# Mutating a minibinder against release factor glutamine methyltransferase

The surface covered by this binder combined exposed aromatic side chains with many charged ones, most of them acidic, spread over helices, loops and a short strand. It belonged to the release factor glutamine methyltransferase of Oscillospiraceae, and the binder was a miniprotein of 82 residues. All structures and mutational effects described here came from computation, and none was measured in the laboratory.

Target sequence: MTPKQALLEVKKQLEQAGVEDAAFDASCLLEYVAGKDWRWAVDTLSPEQCQQLEQLAARRAKREPLQYLLGQWPFLDFELKVGPGVLIPRSDTERLCELAAERLTDIPEPKVLDLCAGSGCVGLGIRSLVPTAQVTCLEKSPLALEYLTHNCAHALGEQGANPVEGDVFQFQTQLQPQQWDCIVSNPPYISAQEMKELEPELAFEPEMALEAEEQGLAFYQHIIPAYRFSLKPGGWMTVEIGYQQGNSVADLFVRAGYEQVQVHPDLAGLDRVVMARRPLEVEQAVEKISGK

Starting binder sequence: MKVEVNDPRVKVTVKRDRAEDGRPIYVLTVRYYNERGELRRERVIRIPQDAPEEDLEEALADNIAIVRGEASGKKYKVKVRR

The predicted pose of the binder on its target:
Amino acid sequence: MTPKQALLEVKKQLEQAGVEDAAFDASCLLEYVAGKDWRWAVDTLSPEQCQQLEQLAARRAKREPLQYLLGQWPFLDFELKVGPGVLIPRSDTERLCELAAERLTDIPEPKVLDLCAGSGCVGLGIRSLVPTAQVTCLEKSPLALEYLTHNCAHALGEQGANPVEGDVFQFQTQLQPQQWDCIVSNPPYISAQEMKELEPELAFEPEMALEAEEQGLAFYQHIIPAYRFSLKPGGWMTVEIGYQQGNSVADLFVRAGYEQVQVHPDLAGLDRVVMARRPLEVEQAVEKISGK
Amino acid sequence: MKVEVNDPRVKVTVKRDRAEDGRPIYVLTVRYYNERGELRRERVIRIPQDAPEEDLEEALADNIAIVRGEASGKKYKVKVRR
Repeated sequence: MTPKQALLEVKKQLEQAGVEDAAFDASCLLEYVAGKDWRWAVDTLSPEQCQQLEQLAARRAKREPLQYLLGQWPFLDFELKVGPGVLIPRSDTERLCELAAERLTDIPEPKVLDLCAGSGCVGLGIRSLVPTAQVTCLEKSPLALEYLTHNCAHALGEQGANPVEGDVFQFQTQLQPQQWDCIVSNPPYISAQEMKELEPELAFEPEMALEAEEQGLAFYQHIIPAYRFSLKPGGWMTVEIGYQQGNSVADLFVRAGYEQVQVHPDLAGLDRVVMARRPLEVEQAVEKISGK
Repeated sequence: MKVEVNDPRVKVTVKRDRAEDGRPIYVLTVRYYNERGELRRERVIRIPQDAPEEDLEEALADNIAIVRGEASGKKYKVKVRR
């Protein structure tokens, strides 16, 4: 079987299975099996290559995500190891990294906490944008933690971040006041009702990385107030949101005493990021001076 | 060879070279830049100089999607002129 014949057969199979860009996926699978130059450097696929391609195409036709079949995916200027048990990095999440990093340019060695880190894309993304950042990535899932640990050690060609196992609903009890220059998170935010409407590929990703209680707000309701004490005065908390959650999450920041609350869109114009600043501590210093 | 891409953040450079067996090839470097003009990602592909233009355009569109971290190349329009 020539590579061109294999491409057409896989494309047809994936089209019949409902894959949106079957040609792209087929090309990626051929590169995985036969190498980067598969279009010209290979006259015929070996029997082993044909068998491997057939097995991968069958899995993709069952709607297993392409990225899990490939075992890695690009994010910003690096690649992340991915697989079953970890949320696949989304290009929309790059905006979260960029907005958080903009607030760190004048801090010599900023301390960054990435909550619900998954693959590490957010924490490592900030480290890639701010090479002096000292990043800690918190993840609860043992399966996701395997990918996180690998990516922290390898994705940037050096140890880019420190992976830590922990439950975001408990981990704040182990933190010190005013420890972090930046707290960032892409938490689960999909409601149970929305979970019923997801594309087939999302069923292969971990439910715990997607679904949140309280109509998708449970993680924000905890993270925003509970982690404020550990954010330095003047530091920013930056979170990714679902496109309908902008007002609700912004309100949680206001109620928790943050200032300069902002909602930022993605490239499609849909709300994607909410960020807010912990106020400066001026009154305590002034009261001490004036009271004596 | 001239390559036109409908994406101002993507640049393609072309070099002529030879494969190990002496076959004339193009070495195509696809580069993606962020909003500040900083290089985000690049990929190098090699394809025969006699490949159909459609095969060159398809390979380039797929690699543009990959350097952008996207799971589809359909939105990229690539034109190749020898």

In the starting model, the binder's fourth strand presented R40, R41, R43 and R46, which formed salt bridges with target E98, E79, E31 and D37, respectively. Binder A19, R46 and P48 lay against target W40. The binder's helix covered target F24 with D62, A65 and I66, and the loop after it reached target E20, D21 and W73. Each mutant was made from the best design so far and compared with it.

## 1. N34S

Binder N34, on the third strand, had no lasting contact with the target. With serine in its place, predicted affinity was higher, and N34S was carried forward. S34 only grazed target E98, while packing was lost between binder R40 and target D77 and between binder A71 and target W73. These contacts did not explain the gain, although the smaller side chain may have let neighboring residues settle more favorably.

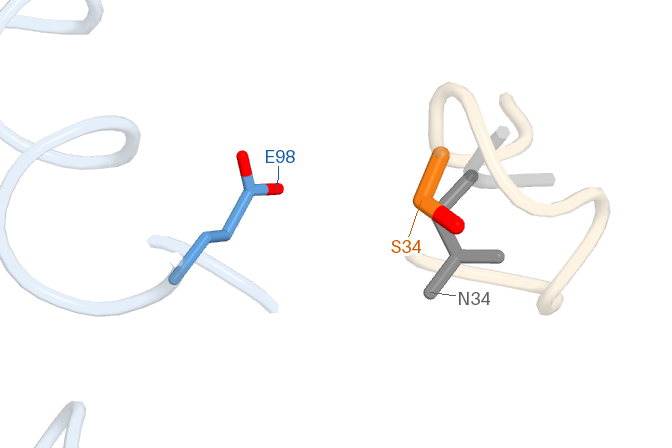
N34S is shown beside target E98, with the old side chain in gray, the new one in orange and the target in blue. Here and below, any dashes link polar atoms that lie close in one sampled model; the discussion ignores those that don't recur across predictions.

## 2. R40H

On the fourth strand, binder R40 rested against target L76 and formed a salt bridge with target E98. The histidine mutant ranked about level with the best design so far, and arginine was retained. H40 lost the salt bridge but lay against target L76 and D77. Elsewhere, binder R9 paired with target E98, binder Y32 hydrogen-bonded to target E94, and binder E35 came near the like charge of target E98. The new polar bonds may have offset the lost bridge and the added repulsion.

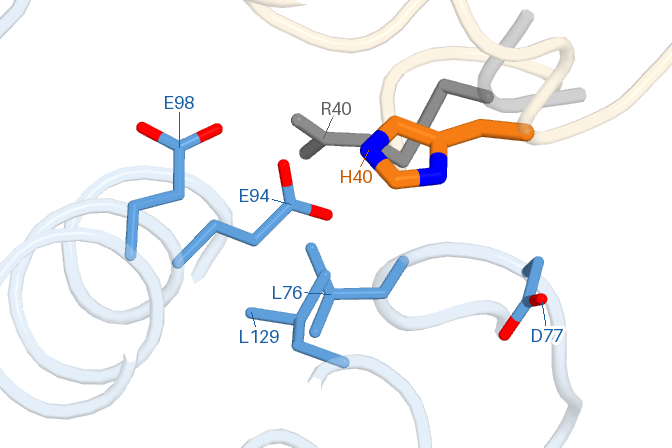
R40H is shown with target L76, D77, E94, E98 and L129.

## 3. R9L

Binder R9 extended from the second strand to lie against target L267. Replacing it with leucine left predicted binding essentially unchanged, and the mutation was not kept. L9 made no persistent contact, and binder R46 now lay near the positive charge of target K36. Leucine can pack well against another leucine, but here it was probably too short to reach.

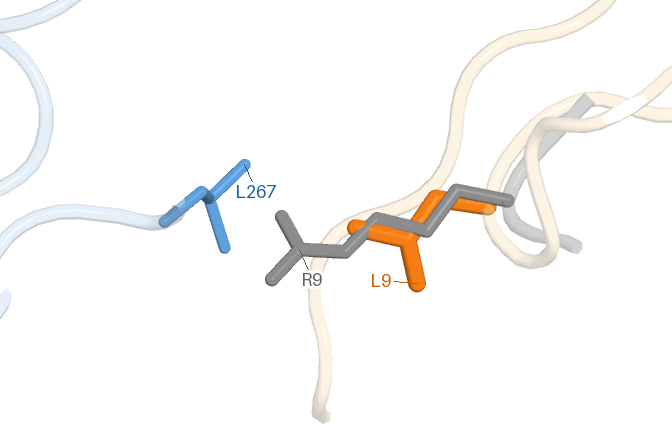
R9L is shown with target L267.

## 4. A19G

Binder A19, on the second strand, had touched target W40 in the starting model but no longer did so consistently in the best design so far. Glycine was neither superior nor inferior by the score, so alanine stayed. G19 also lacked a stable contact, suggesting that the alanine methyl group contributed little to the interface.

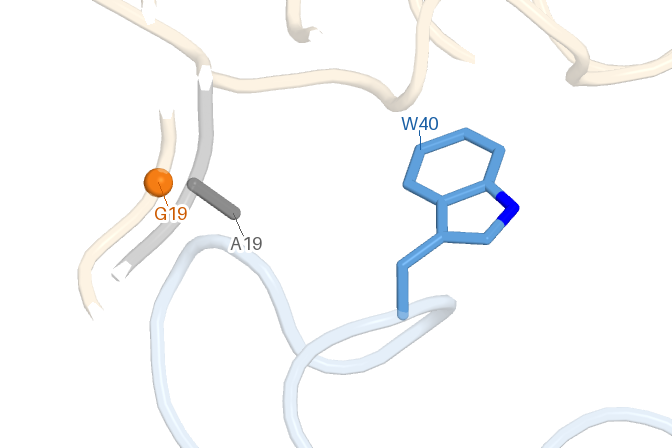
A19G is shown with target W40.

## 5. E35Q

The binder's loop residue E35 made only glancing contact with target R95. Predicted affinity was about the same with glutamine, which was not adopted. Q35 brushed the same arginine. Since removing the negative charge cost nothing evident, the two residues had probably not formed an important ion pair.

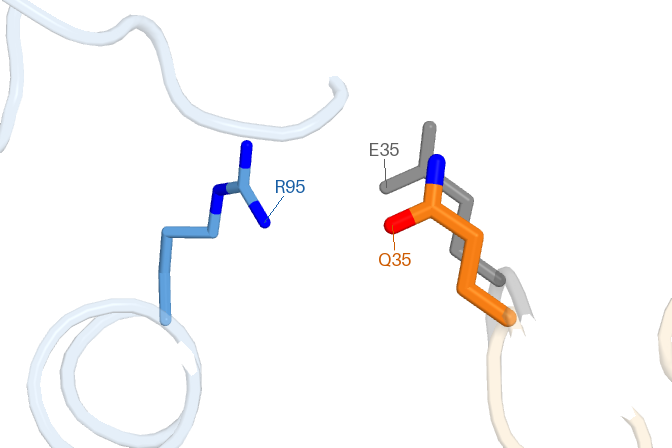
E35Q is shown with target R95.

## 6. V44I

Binder V44, in the fourth strand, lay just within reach of target K36. Isoleucine produced no clear change in rank, and valine remained. I44 formed a backbone hydrogen bond to target K36. That bond made no direct use of the added carbon, and the two β-branched side chains probably served the strand equally well.

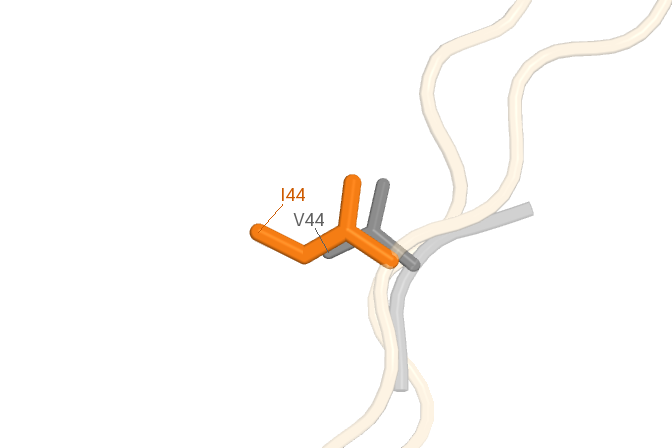
V44I is shown with no target residue near enough to be drawn.

## 7. R9W

This mutant placed tryptophan at binder position 9, where arginine lay against target L267. Predicted binding was neither stronger nor weaker, and the best design so far stood. Despite its large ring, W9 found no stable partner on the target. As with leucine, the contact with target L267 appeared dispensable.

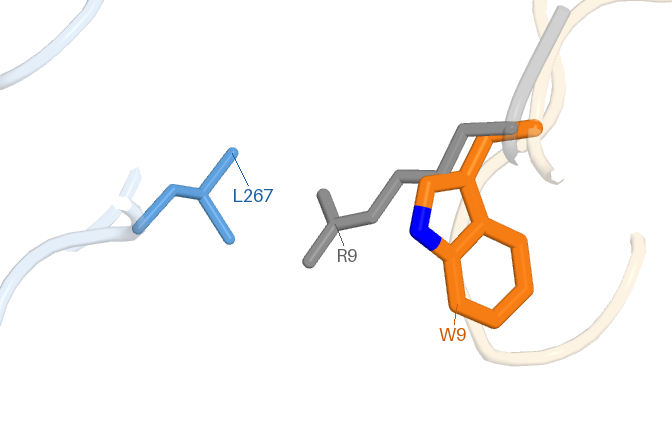
R9W is shown with target L267.

## 8. E70V

In the loop after the helix, binder E70 lightly touched target F24, W73 and S91. The valine mutant ranked about the same and was set aside. V70 skimmed the same residues, and binder A71 regained its packing against target W73. A nonpolar side chain can suit aromatic neighbors, but this one probably buried too little surface to matter.

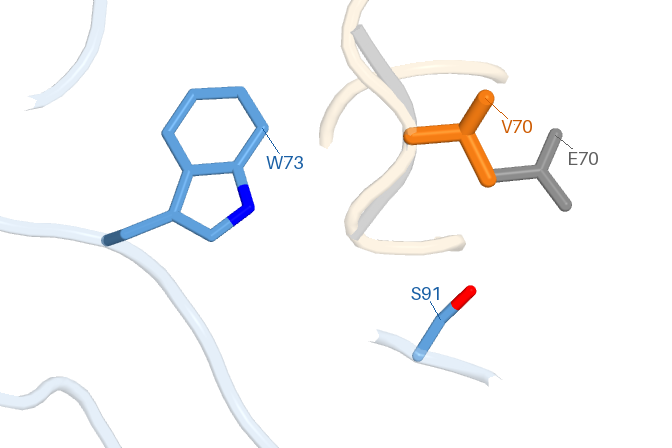
E70V is shown with target W73 and S91.

## 9. A71P

Binder A71, in the same loop, made marginal contacts with target F24, D25, Q67 and W73. Proline left predicted affinity much as it was and was not carried forward. P71 kept the same light contacts. The loop apparently tolerated proline's restricted backbone without profiting from it.

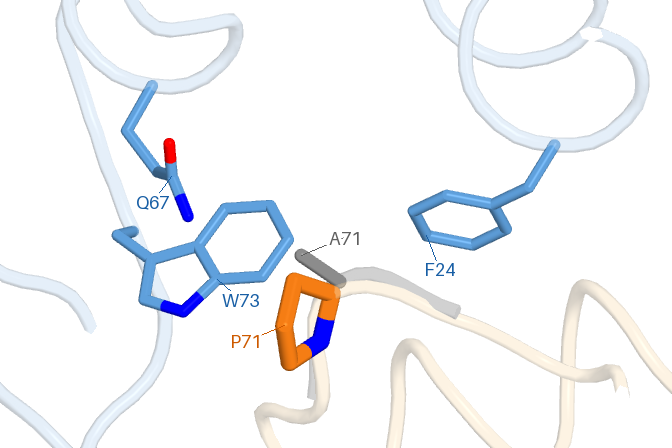
A71P is shown with target F24, Q67 and W73.

## 10. I47A

Binder I47, on the fourth strand, only brushed target W40. Shortening it to alanine made predicted binding stronger, and N34S/I47A became the best design so far. A47 packed against target W40, and binder I45 and L56 now did so too. The bulky isoleucine may have held these surfaces apart, whereas a methyl group allowed several nonpolar side chains to close around the indole ring.

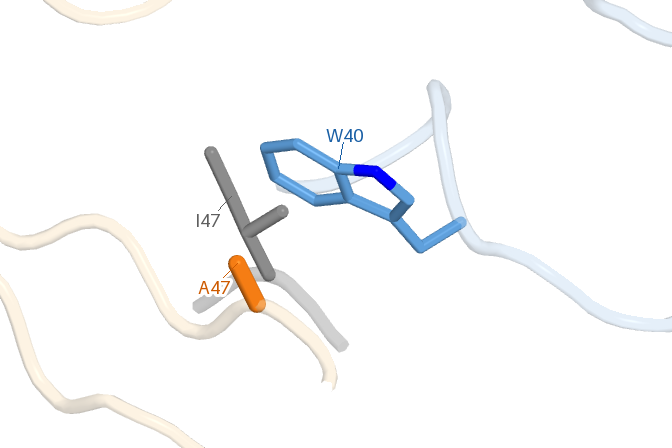
I47A is shown with target W40.

## 11. G73R

Binder G73, in the loop after the helix, formed a backbone hydrogen bond with target D21. The arginine mutant ranked higher, making N34S/I47A/G73R the best design so far. R73 preserved the hydrogen bond and added packing against target A23 and F24, although it also approached the like charge of target R39. The long aliphatic portion of arginine probably covered nonpolar surface that glycine had left open, with a benefit that outweighed any repulsion.

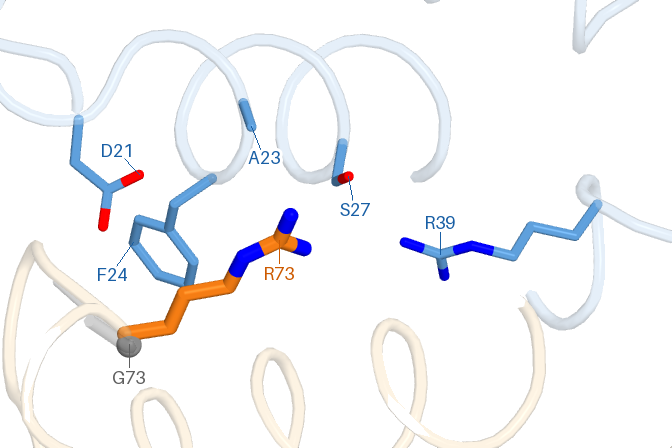
G73R is shown with target D21, A23, F24, S27 and R39.

## 12. Y32N

On the third strand, binder Y32 made slight contact with target E94. Asparagine was about equal by the score, and tyrosine was kept. N32 had no consistent contact with the target, so the aromatic ring and its hydroxyl group seemed to have added little at this edge of the site.

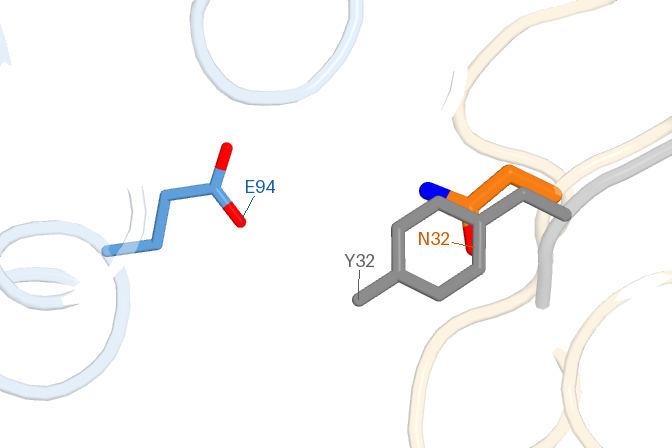
Y32N is shown with target E94.

## 13. E58Q

Binder E58, in the helix, grazed target R39. Predicted affinity hardly moved with glutamine, and the mutation was dropped. Q58 still grazed that arginine, but binder D55 lost a salt bridge to target K4 and binder A59 lost its packing against target R39. These interactions were probably minor contributors.

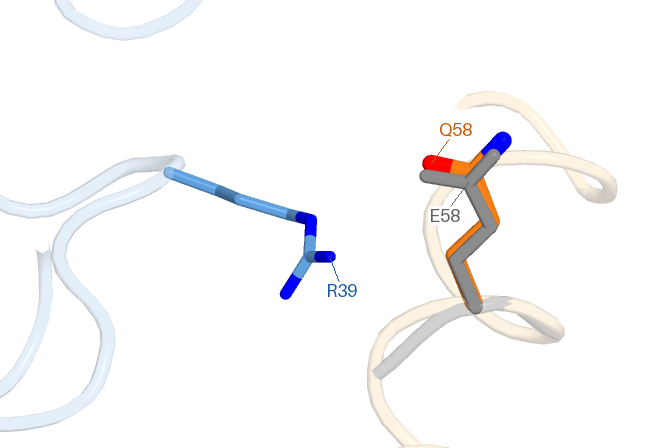
E58Q is shown with target R39.

## 14. R68H

Near the end of the helix, binder R68 lay at the fringe of target S91 and L267. The histidine mutant ranked alongside the best design so far and did not replace it. H68 retained only the faint contact with target S91. Binder R9 settled against target L267, while binder R73 lost its packing on target A23. These changes may have cancelled, or each may have been too small to register.

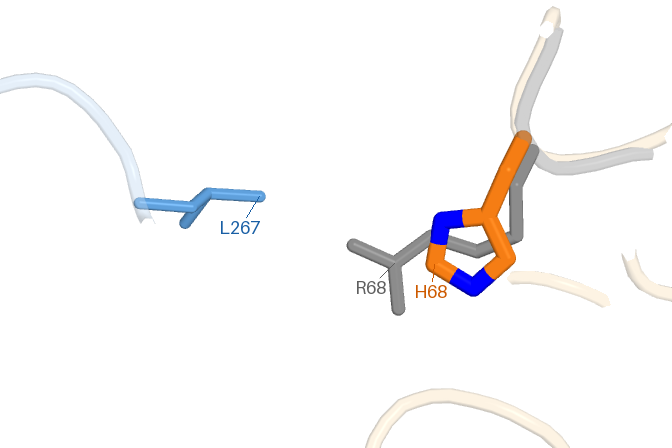
R68H is shown with target L267.

## 15. N63H

Binder N63 belonged to the helix but had no regular partner on the target. With histidine there, predicted binding was about the same, and asparagine stayed. H63 did not engage the target either. Although its neighbor D62 was closely involved in the interface, this position seemed poorly placed to contribute.

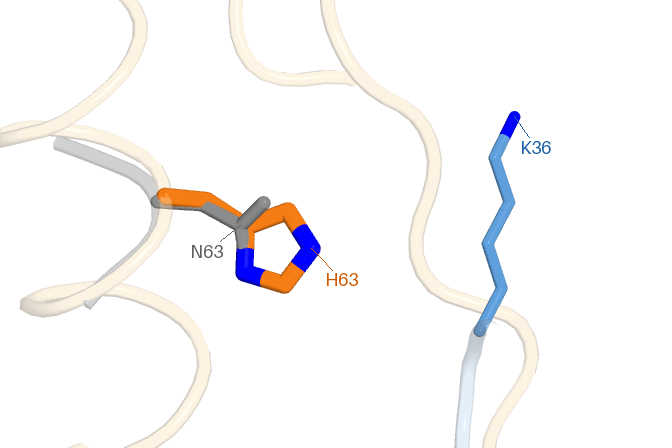
N63H is shown with target K36.

## 16. R9V

In the best design so far, binder R9 touched target L267 only lightly. Valine made no appreciable difference to predicted affinity and was not retained. V9 had no lasting target contact, while binder Y32 gained a hydrogen bond to target E94. The similar results for arginine, leucine, tryptophan and valine suggested that position 9 was peripheral to the interface.

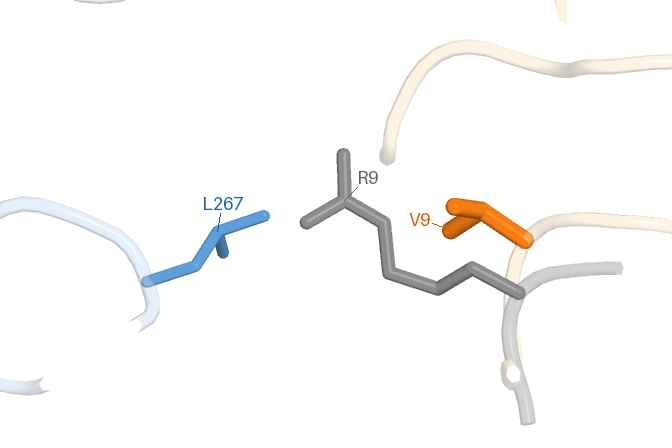
R9V is shown with target L267.

## The resulting design and the preferences of the target

The best design overall was N34S/I47A/G73R, which ranked far higher than the starting design and had a confidently predicted interface. Each of its mutations had raised the rank when added singly to the preceding best design.

Final binder sequence: MKVEVNDPRVKVTVKRDRAEDGRPIYVLTVRYYSERGELRRERVIRAPQDAPEEDLEEALADNIAIVRGEASRKKYKVKVRR

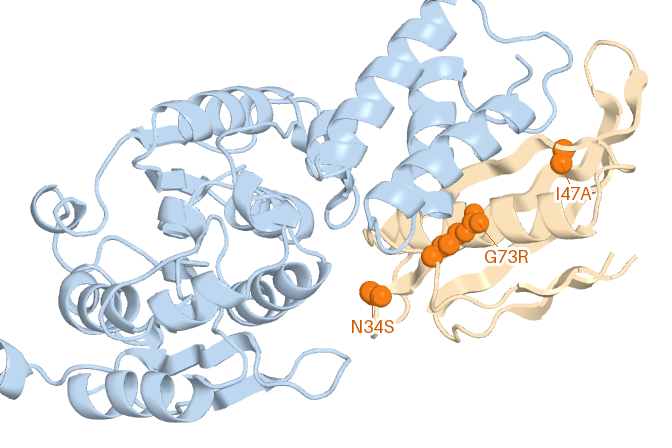
The whole final complex is shown with the target in pale blue, the binder in pale orange and the side chains changed by N34S/I47A/G73R as orange spheres.

The predictions favored close packing around two aromatic residues of the target, W40 and F24. Target W40 was surrounded by binder I45, A47, P48, A51, L56 and A59, with a small side chain preferred to isoleucine at position 47. Target F24 was covered by binder D62, A65, I66 and R73, with the long arginine preferred to glycine at position 73. Serine was also favored over asparagine at binder position 34, for reasons the contacts left unclear.

Polar interactions bordered these patches. Binder R36, R40, R41 and R43 supplied positive charges to target E102, E98, E94 and E31, while binder D62 hydrogen-bonded to target S27 and paired with target R39. Backbone hydrogen bonds joined binder R46 to target D37 and binder G69 to target W73, and binder residues 72 to 74 held target D21. Most of these positions were never mutated, so their importance was inferred from the model alone, and position 40 accepted histidine without evident cost.

No mutant ranked clearly lower, so the choices to avoid were chiefly those that had been improved upon: bulk at binder position 47 and the absence of a side chain at position 73. Changing size or charge at loosely engaged binder positions such as 9, 32, 35, 58, 63 and 68 brought no predicted benefit, and an extra hydrogen bond did not ensure one. Above all, the predictions favored side chains sized to fit against target W40 and F24, within a border of complementary charges.